The target, an ArdA family antirestriction protein from Enterobacteriaceae: MHTVTTPAVYVGTYHKYNCGSLAGQWLDVTDFDDEAEFYAACRALHADEAEPELMFQDNEGFPSDMASECHINWAFVEAFKSAEENHQAVVGGLYRRLRF

The starting nanobody: QVQLVESGGGSVQAGGSLRLSCAASGNTDDISVMGWFRQGPGKEREGVASIFRRSGNTYYTDSVKGRFTISQDNAKNTIYLQMNSLKPEDTAMYFCAGKLKYIGTGDVESEADYWGRGTQVTVSS

The predicted pose of the binder on its target:
């Protein structure tokens, strides 16, 4: 089985997008304690703008309806964190039980 | 080390079309987004279009929306820019650019990590 893809987004701004800029950066959404901390990090990436209007220009590790250009379903992020711990425990247990 | 090589530039009359190609070579697995920039005479370099390698999501500057189409062939590590309904103001040196995928840190002010040498597009009235 391939490694599970952790939810991440490419954080840009509508201003930079409208200028045709690639400026932005990937953030792993699960690295943040809560939604407020995540958005604070996004704004810090674009501190050159006084009031950046954030745009999530790409994402990975989300079902198609759990992230968009302007929204991240934070309930999914929390569920992923719980399922990742559970998945690692299950995979580890299953692996140890398989005789080779 | 990534190399980007553009081709397909040339001269065309207004209303015409051109198709640019950019082939990437080297350690291309780390490239997350590729795009086209242009620099006209006496102007600053500006972004034109970009495409995210895995998702295929595309973005365009307003002045080219509806006229230009970016696309990719990941098997050939190549992106394309189909330029239709060309105008004299589209005259510029067109550069291919790529940005690496990395999480958490990096230079946000950097527009791209790798640049091609450029290909000239000239649109005459």
């Amino acid at each position: 089985m391939h490694t599970v893809t952790t939810p991440a987004v490419y954080v840009g701004t509508y201003h930079k997008y409208n200028c045709g800029s690639l400026a932005g950066q990937w953030l792993d959404v699960t690295d943040f304690d809560d939604e407020a901390e995540f958005y604070a990090a996004c704004r810090a990436l674009h501190a050159d703008e006084a009031e950046p209007e954030l745009m999530f220009q790409d994402n990975e590790g989300f079902p198609s309806d759990m992230a968009s250009e302007c929204h991240i379903n934070w309930a999914f992020v929390e569920a992923f964190k719980s399922a990742e711990e559970n998945h690692q425990a299950v995979v580890g247990g299953l692996y140890r039980r398989l005789r080779f | 080390q990534v190399q980007l090589v553009e081709s397909g530039g040339g001269s065309v009359q207004a209303g015409g079309s051109l198709r640019l190609s950019c082939a990437a070579s080297g350690n291309t697995d780390d490239i997350s987004v590729m795009g086209w920039f242009r620099q006209g005479p006496g102007k600053e370099r500006e972004g034109v279009a970009s495409i995210f390698r895995r998702s295929g999501n595309t973005y365009y500057t307003d002045s080219v929306k509806g006229r230009f189409t970016i696309s990719q062939d990941n098997a050939k590590n190549t992106i394309y820019l189909q330029m239709n309904s060309l105008k004299p103001e589209d005259t510029a040196m067109y550069f291919c650019a790529g940005k690496l995928k990395y999480i958490g840190t990096g230079d946000v002010e950097s527009e791209a990590d790798y640049w091609g040498r450029g290909t000239q597009v000239t649109v005459s009235s």

The site centered on target strands carrying Y10, Q25 to D28 and Q57 to E60, with loop residue L22 and helix residues Y17 and L45 alongside. The nanobody met it mainly through CDR2 and CDR3. Numbering is sequential along each chain, and residues belong to the nanobody unless marked as the target's.

All structures and changes in binding were computed, not measured. Each trial began from the working design, the best one found so far.

## Trial 1: K101T and G104E

In CDR3, K101 lay against target W26 and formed a salt bridge with target E60, while G104 shared a backbone hydrogen bond with that tryptophan. Per the model, K101T with G104E probably lowered affinity. No reliable pose emerged; losing the salt bridge may have hurt, but either substitution could have been responsible.

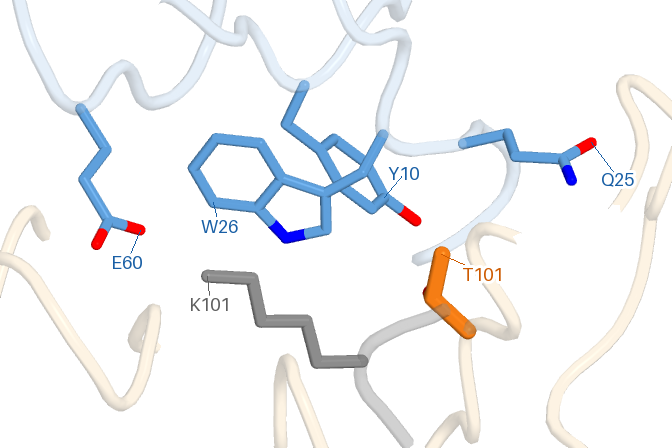
K101T near target Y10, W26 and E60, with the old side chain gray, the new one orange and target residues blue. Throughout, dashed lines are the polar contacts of just the one model drawn; a bond that most other predictions lack is treated as absent in the text.

## Trial 2: S50A and F52L

In CDR2, S50 grazed target L22, and F52 rested against target Y10, Q57 and D58. The S50A and F52L variant was predicted to bind far less tightly than the working design. It could not be placed confidently, perhaps because leucine lacks the ring's broad, flat face, though S50A may have contributed.

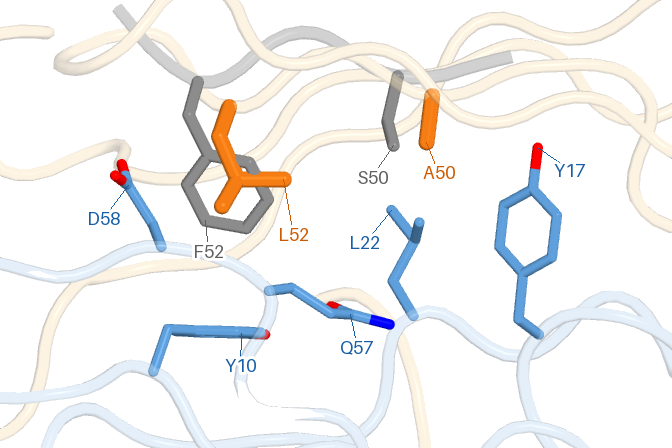
F52L and S50A with target Y10, L22, Q57 and D58.

## Trial 3: F52H

F52H alone changed the ring facing target Y10, Q57 and D58. Predicted binding trailed that of the working design by a wide margin. No dependable structure resulted, but histidine's smaller, polar ring seemed a poor replacement for a hydrophobic one.

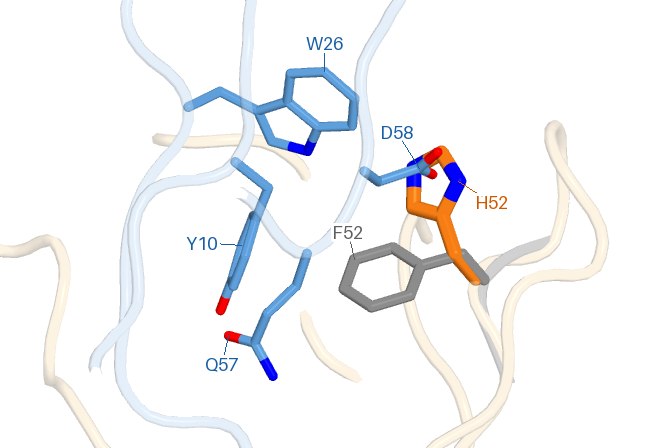
F52H laid onto the earlier pose, beside target Y10, Q57 and D58.

## Trial 4: R54P and V108L

R54 in CDR2 formed a salt bridge with target E60, and V108 in CDR3 touched target Q25 and L45. The R54P and V108L variant was expected to bind much worse. Its pose was uncertain. Proline removes the charge and constrains the backbone, while leucine needs more room, and either could explain the loss.

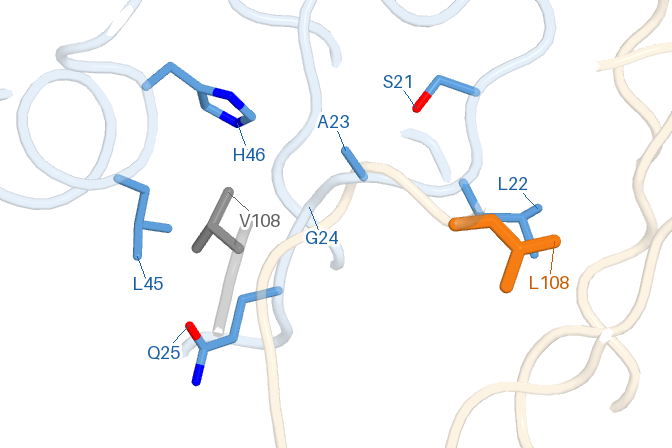
V108L laid onto the earlier pose, near target A23, G24, Q25 and L45.

## Trial 5: F52R and Y59L

Both CDR2 rings touched target Q57, and Y59 also hydrogen-bonded to its backbone and reached target Y17 and M55. According to the model, F52R with Y59L probably reduced affinity. Lost aromatic packing was a plausible cause, though there was no trustworthy pose to inspect.

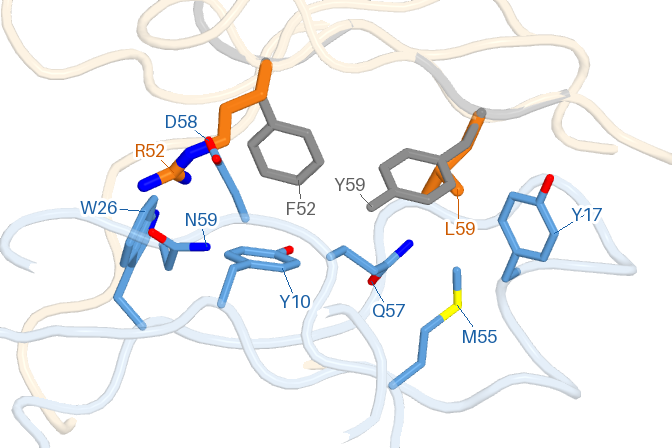
F52R and Y59L laid onto the earlier pose, with target Y10, Y17, M55 and Q57.

## Trial 6: S55K and K99Y

S55 in CDR2 hydrogen-bonded to target D58, and K99 in CDR3 to the backbone of target G24. With S55K and K99Y, the modelled complex held together far less tightly than the working design's. Its geometry was unresolved, but the bulkier side chains may have disrupted either bond.

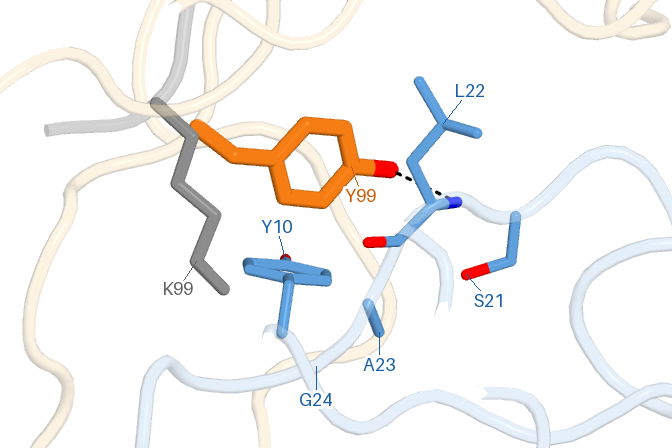
K99Y beside target Y10, L22 and G24.

## Trial 7: F52N

F52N put a small amide in place of the ring against target Y10, Q57 and D58. Computed binding fell far behind that of the working design. No convincing pose was found. As with histidine, trading hydrophobic surface for polarity was the likely cost.

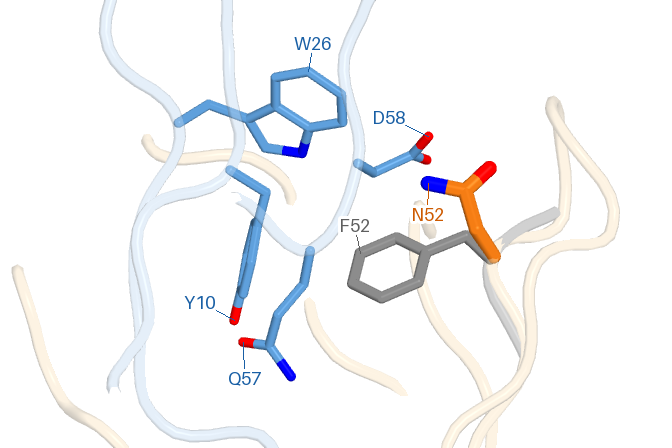
F52N laid onto the earlier pose, near target Y10, Q57 and D58.

## Trial 8: V33N and Y59Q

V33 in CDR1 brushed target L22, while Y59 lay against target Y17, M55 and Q57. The V33N and Y59Q variant was predicted to bind worse. Its placement was unreliable, but both substitutions gave up nonpolar surface that may have supported packing.

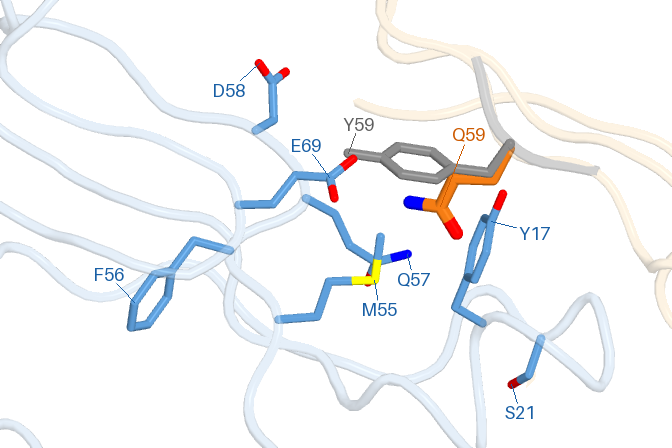
Y59Q laid onto the earlier pose, with target Y17, M55 and Q57.

## Trial 9: K99N

K99N shortened and neutralized the side chain that reached the backbone of target G24. Per the model, it probably lowered affinity sharply. With no firm pose, the inference was that this position needed lysine's reach, its charge or both.

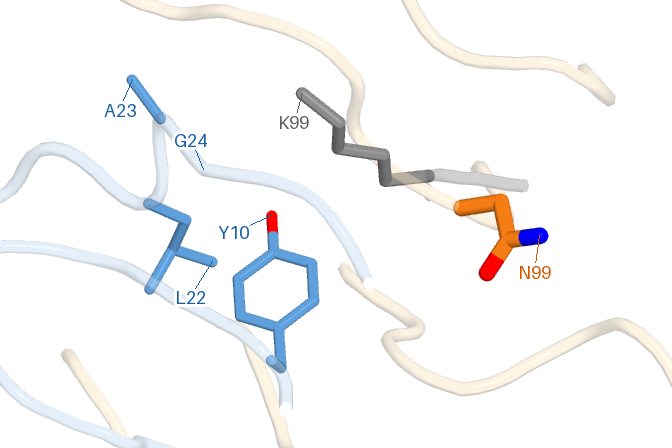
K99N near target Y10, L22 and G24.

## Trial 10: Y59H

Y59H placed a smaller ring where tyrosine met target Y17, M55 and Q57. The variant was predicted to bind about as tightly as the working design, which stayed unchanged. H59 lost target M55 but kept the other contacts, including the hydrogen bond, and Y102 gained contact with target Q25. A ring able to donate a hydrogen bond apparently sufficed.

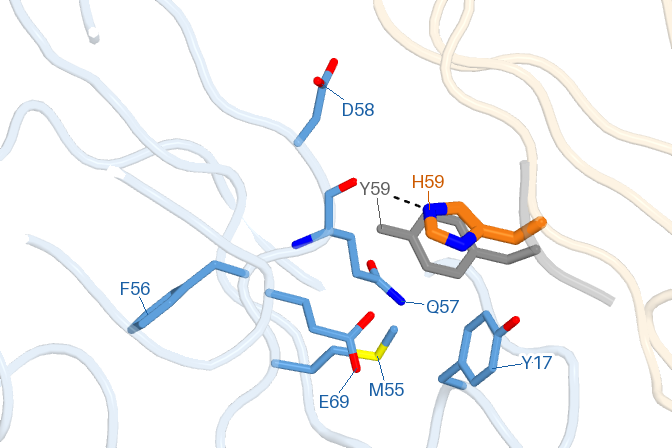
Y59H beside target Y17, M55 and Q57.

## Trial 11: S32F

S32 in CDR1 only skimmed target W26. Predicted binding by the S32F variant surpassed that of the working design, and the substitution was kept. F32 settled against target Y10 and W26, probably covering aromatic surface that serine left exposed. Elsewhere, the D107 backbone gained a hydrogen bond to target Q25, while K99 lost its bond to target G24.

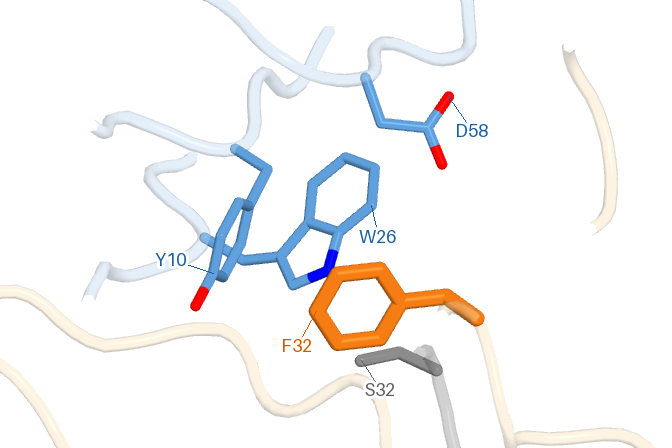
S32F with target Y10, W26 and D58.

## Trial 12: K99M

K99 now leaned on target L22 and hydrogen-bonded to its backbone and to target Y10. The K99M variant was expected to bind far worse. It had no credible pose. Methionine approximates lysine's length but lacks its charged amino group, suggesting that reach alone was insufficient.

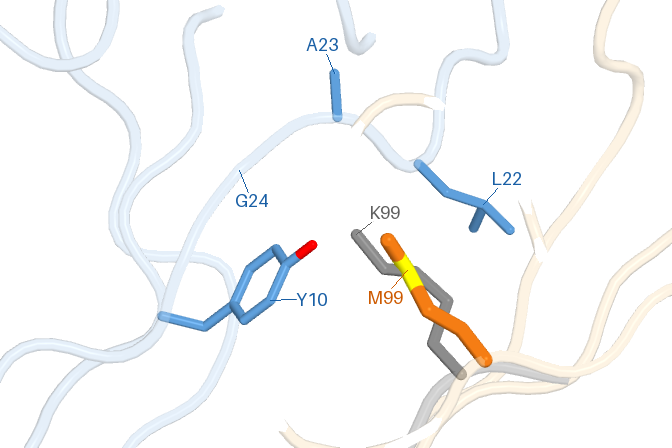
K99M beside target Y10, L22 and G24.

## Trial 13: K101H

K101 still touched target W26 and paired with target E60. In the model, K101H probably boosted affinity, so it joined the working design. H101 packed against both residues and replaced the salt bridge with a hydrogen bond. A compact polar ring may suit this boundary between aromatic and acidic surfaces better than a flexible chain.

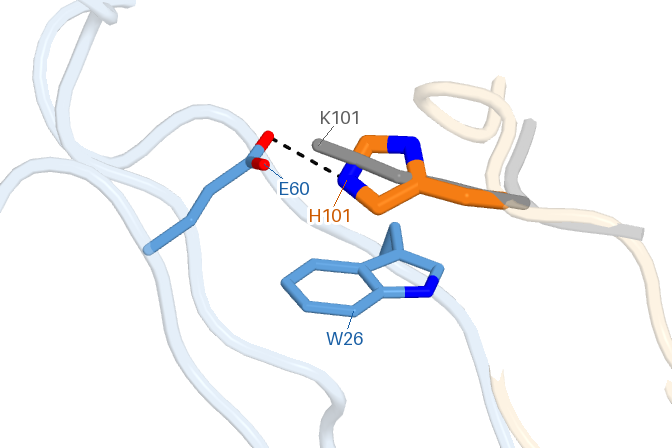
K101H with target W26 and E60.

## Trial 14: F52N and K99W

F52 now contacted target Q57 and D58, while K99 touched target L22 and hydrogen-bonded to target Y10. With F52N and K99W, the computed complex was far weaker than the working design's. No pose was dependable. F52N had already done badly alone, so tryptophan's share could not be judged.

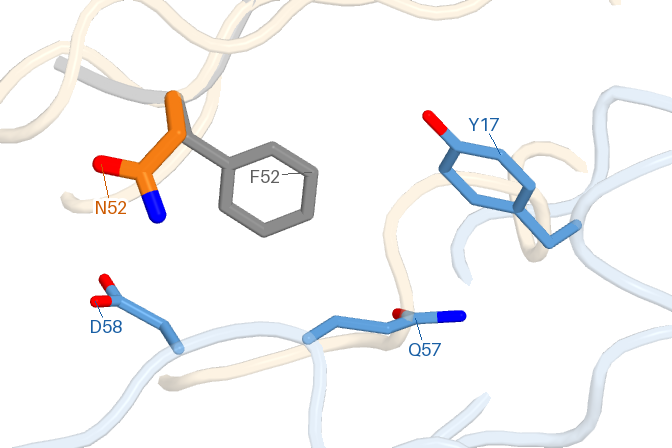
F52N laid onto the earlier pose, beside target Y17, Q57 and D58.

## Trial 15: I103F and D107P

In CDR3, I103 rested on target D28, and D107 now only grazed target Q25. Modelled binding with I103F and D107P exceeded that of the working design, and both were carried forward. F103 spread across target A8, W26, L27 and D28. P107 lightly touched target A44 and L45, and V108 gained a backbone hydrogen bond with the latter. The larger ring may have buried more strand surface, and proline may have steadied the loop, but neither was tested alone.

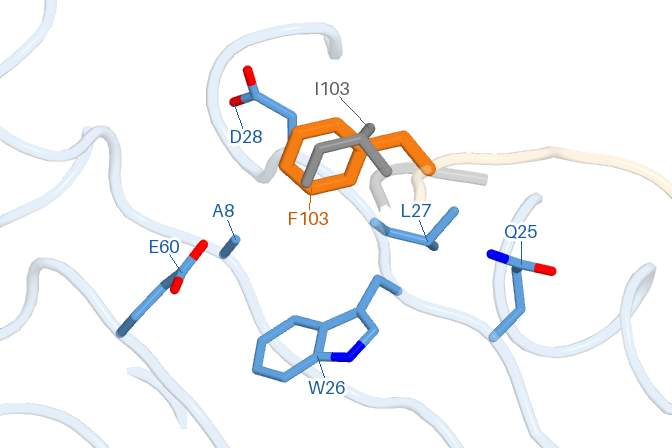
I103F with target A8, W26, L27 and D28.

## Trial 16: G104S

G104 paired backbone to backbone with target W26. The G104S variant was predicted to bind about equally and was not adopted. Serine preserved that hydrogen bond and added contact with target Q25, so a small side chain seemed to fit without adding much.

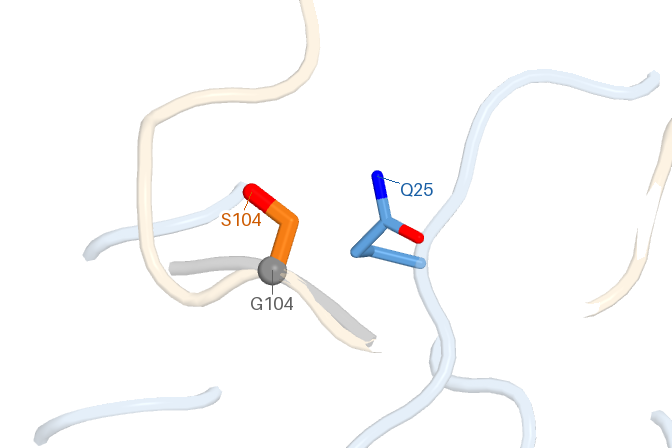
G104S beside target Q25.

## Trial 17: Y102R

Y102 in CDR3 hydrogen-bonded through its backbone to target Q25. Per the model, Y102R probably left affinity about the same, and tyrosine stayed. R102 lacked that bond and made only glancing contact with target Q25 and W26, suggesting that this position contributed little.

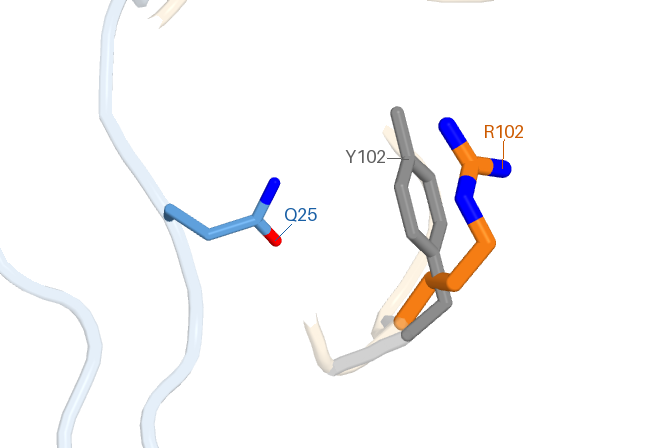
Y102R beside target Q25.

## Trial 18: G104I

G104I added a branched side chain where glycine bonded to the backbone of target W26. The variant was computed to bind far less tightly than the working design. That hydrogen bond disappeared, I104 scarcely reached target Q25 and W26, and E111 lost contact with target S21. Unlike serine, isoleucine was probably too bulky to let the backbones meet.

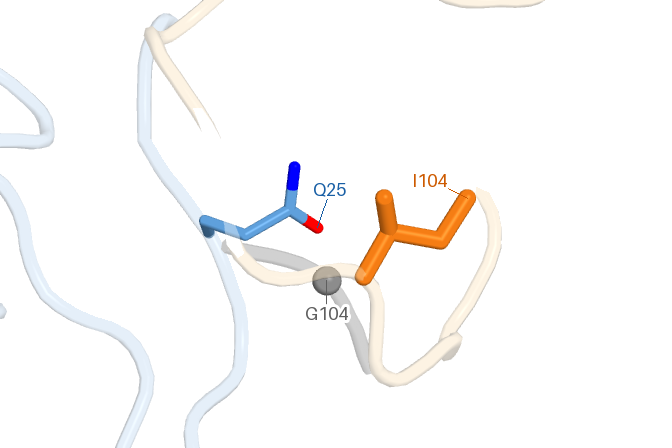
G104I beside target Q25.

## Trial 19: F52Y

F52Y added a hydroxyl to the ring against target Q57 and D58. Predicted binding trailed that of the working design, so phenylalanine remained. Y52 kept both contacts and gained a hydrogen bond to target Q57, so the contacts did not explain the loss. Stripping water from the hydroxyl may have cost more than the bond returned.

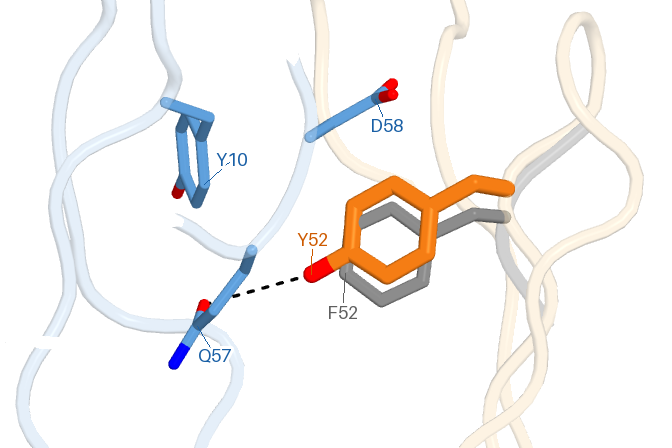
F52Y with target Y10, Q57 and D58.

## The resulting design

The best design carried S32F, K101H, I103F and D107P: QVQLVESGGGSVQAGGSLRLSCAASGNTDDIFVMGWFRQGPGKEREGVASIFRRSGNTYYTDSVKGRFTISQDNAKNTIYLQMNSLKPEDTAMYFCAGKLHYFGTGPVESEADYWGRGTQVTVSS

It was predicted to bind far better than the starting nanobody, with moderate confidence in the modelled interface.

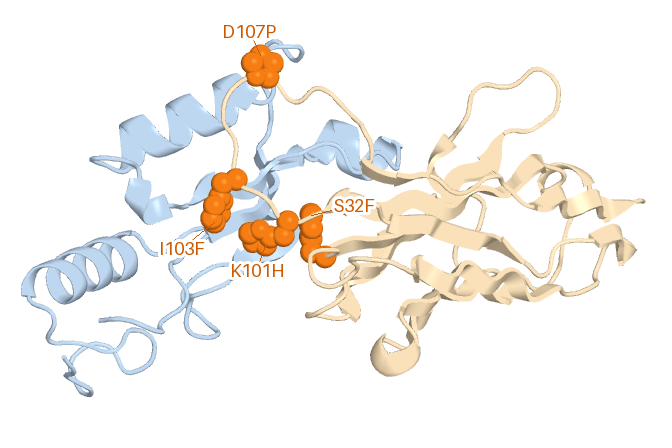
The final complex, with the target pale blue, the nanobody pale orange and the substituted side chains as orange spheres.

## What this target wanted

The predictions favored rings around target W26: phenylalanine at nanobody position 32, also covering target Y10, and histidine at 101, also bonding to target E60. Phenylalanine at 103, lying along target W26 to D28, was favored together with proline at 107.

They also favored keeping the plain hydrophobic ring of F52 against target Q57 and D58, and the long, charged K99 beside target Y10 and L22. Position 59 accepted either tyrosine or histidine, while 104 appeared to need a small residue, glycine or serine, to preserve backbone pairing with target W26.

The clearest things to avoid were polar replacements at 52, loss of the amino group at 99 and branched bulk at 104. R54P and V108L were disfavored as a pair, which argued for retaining the salt bridge to target E60 and the valine against target L45.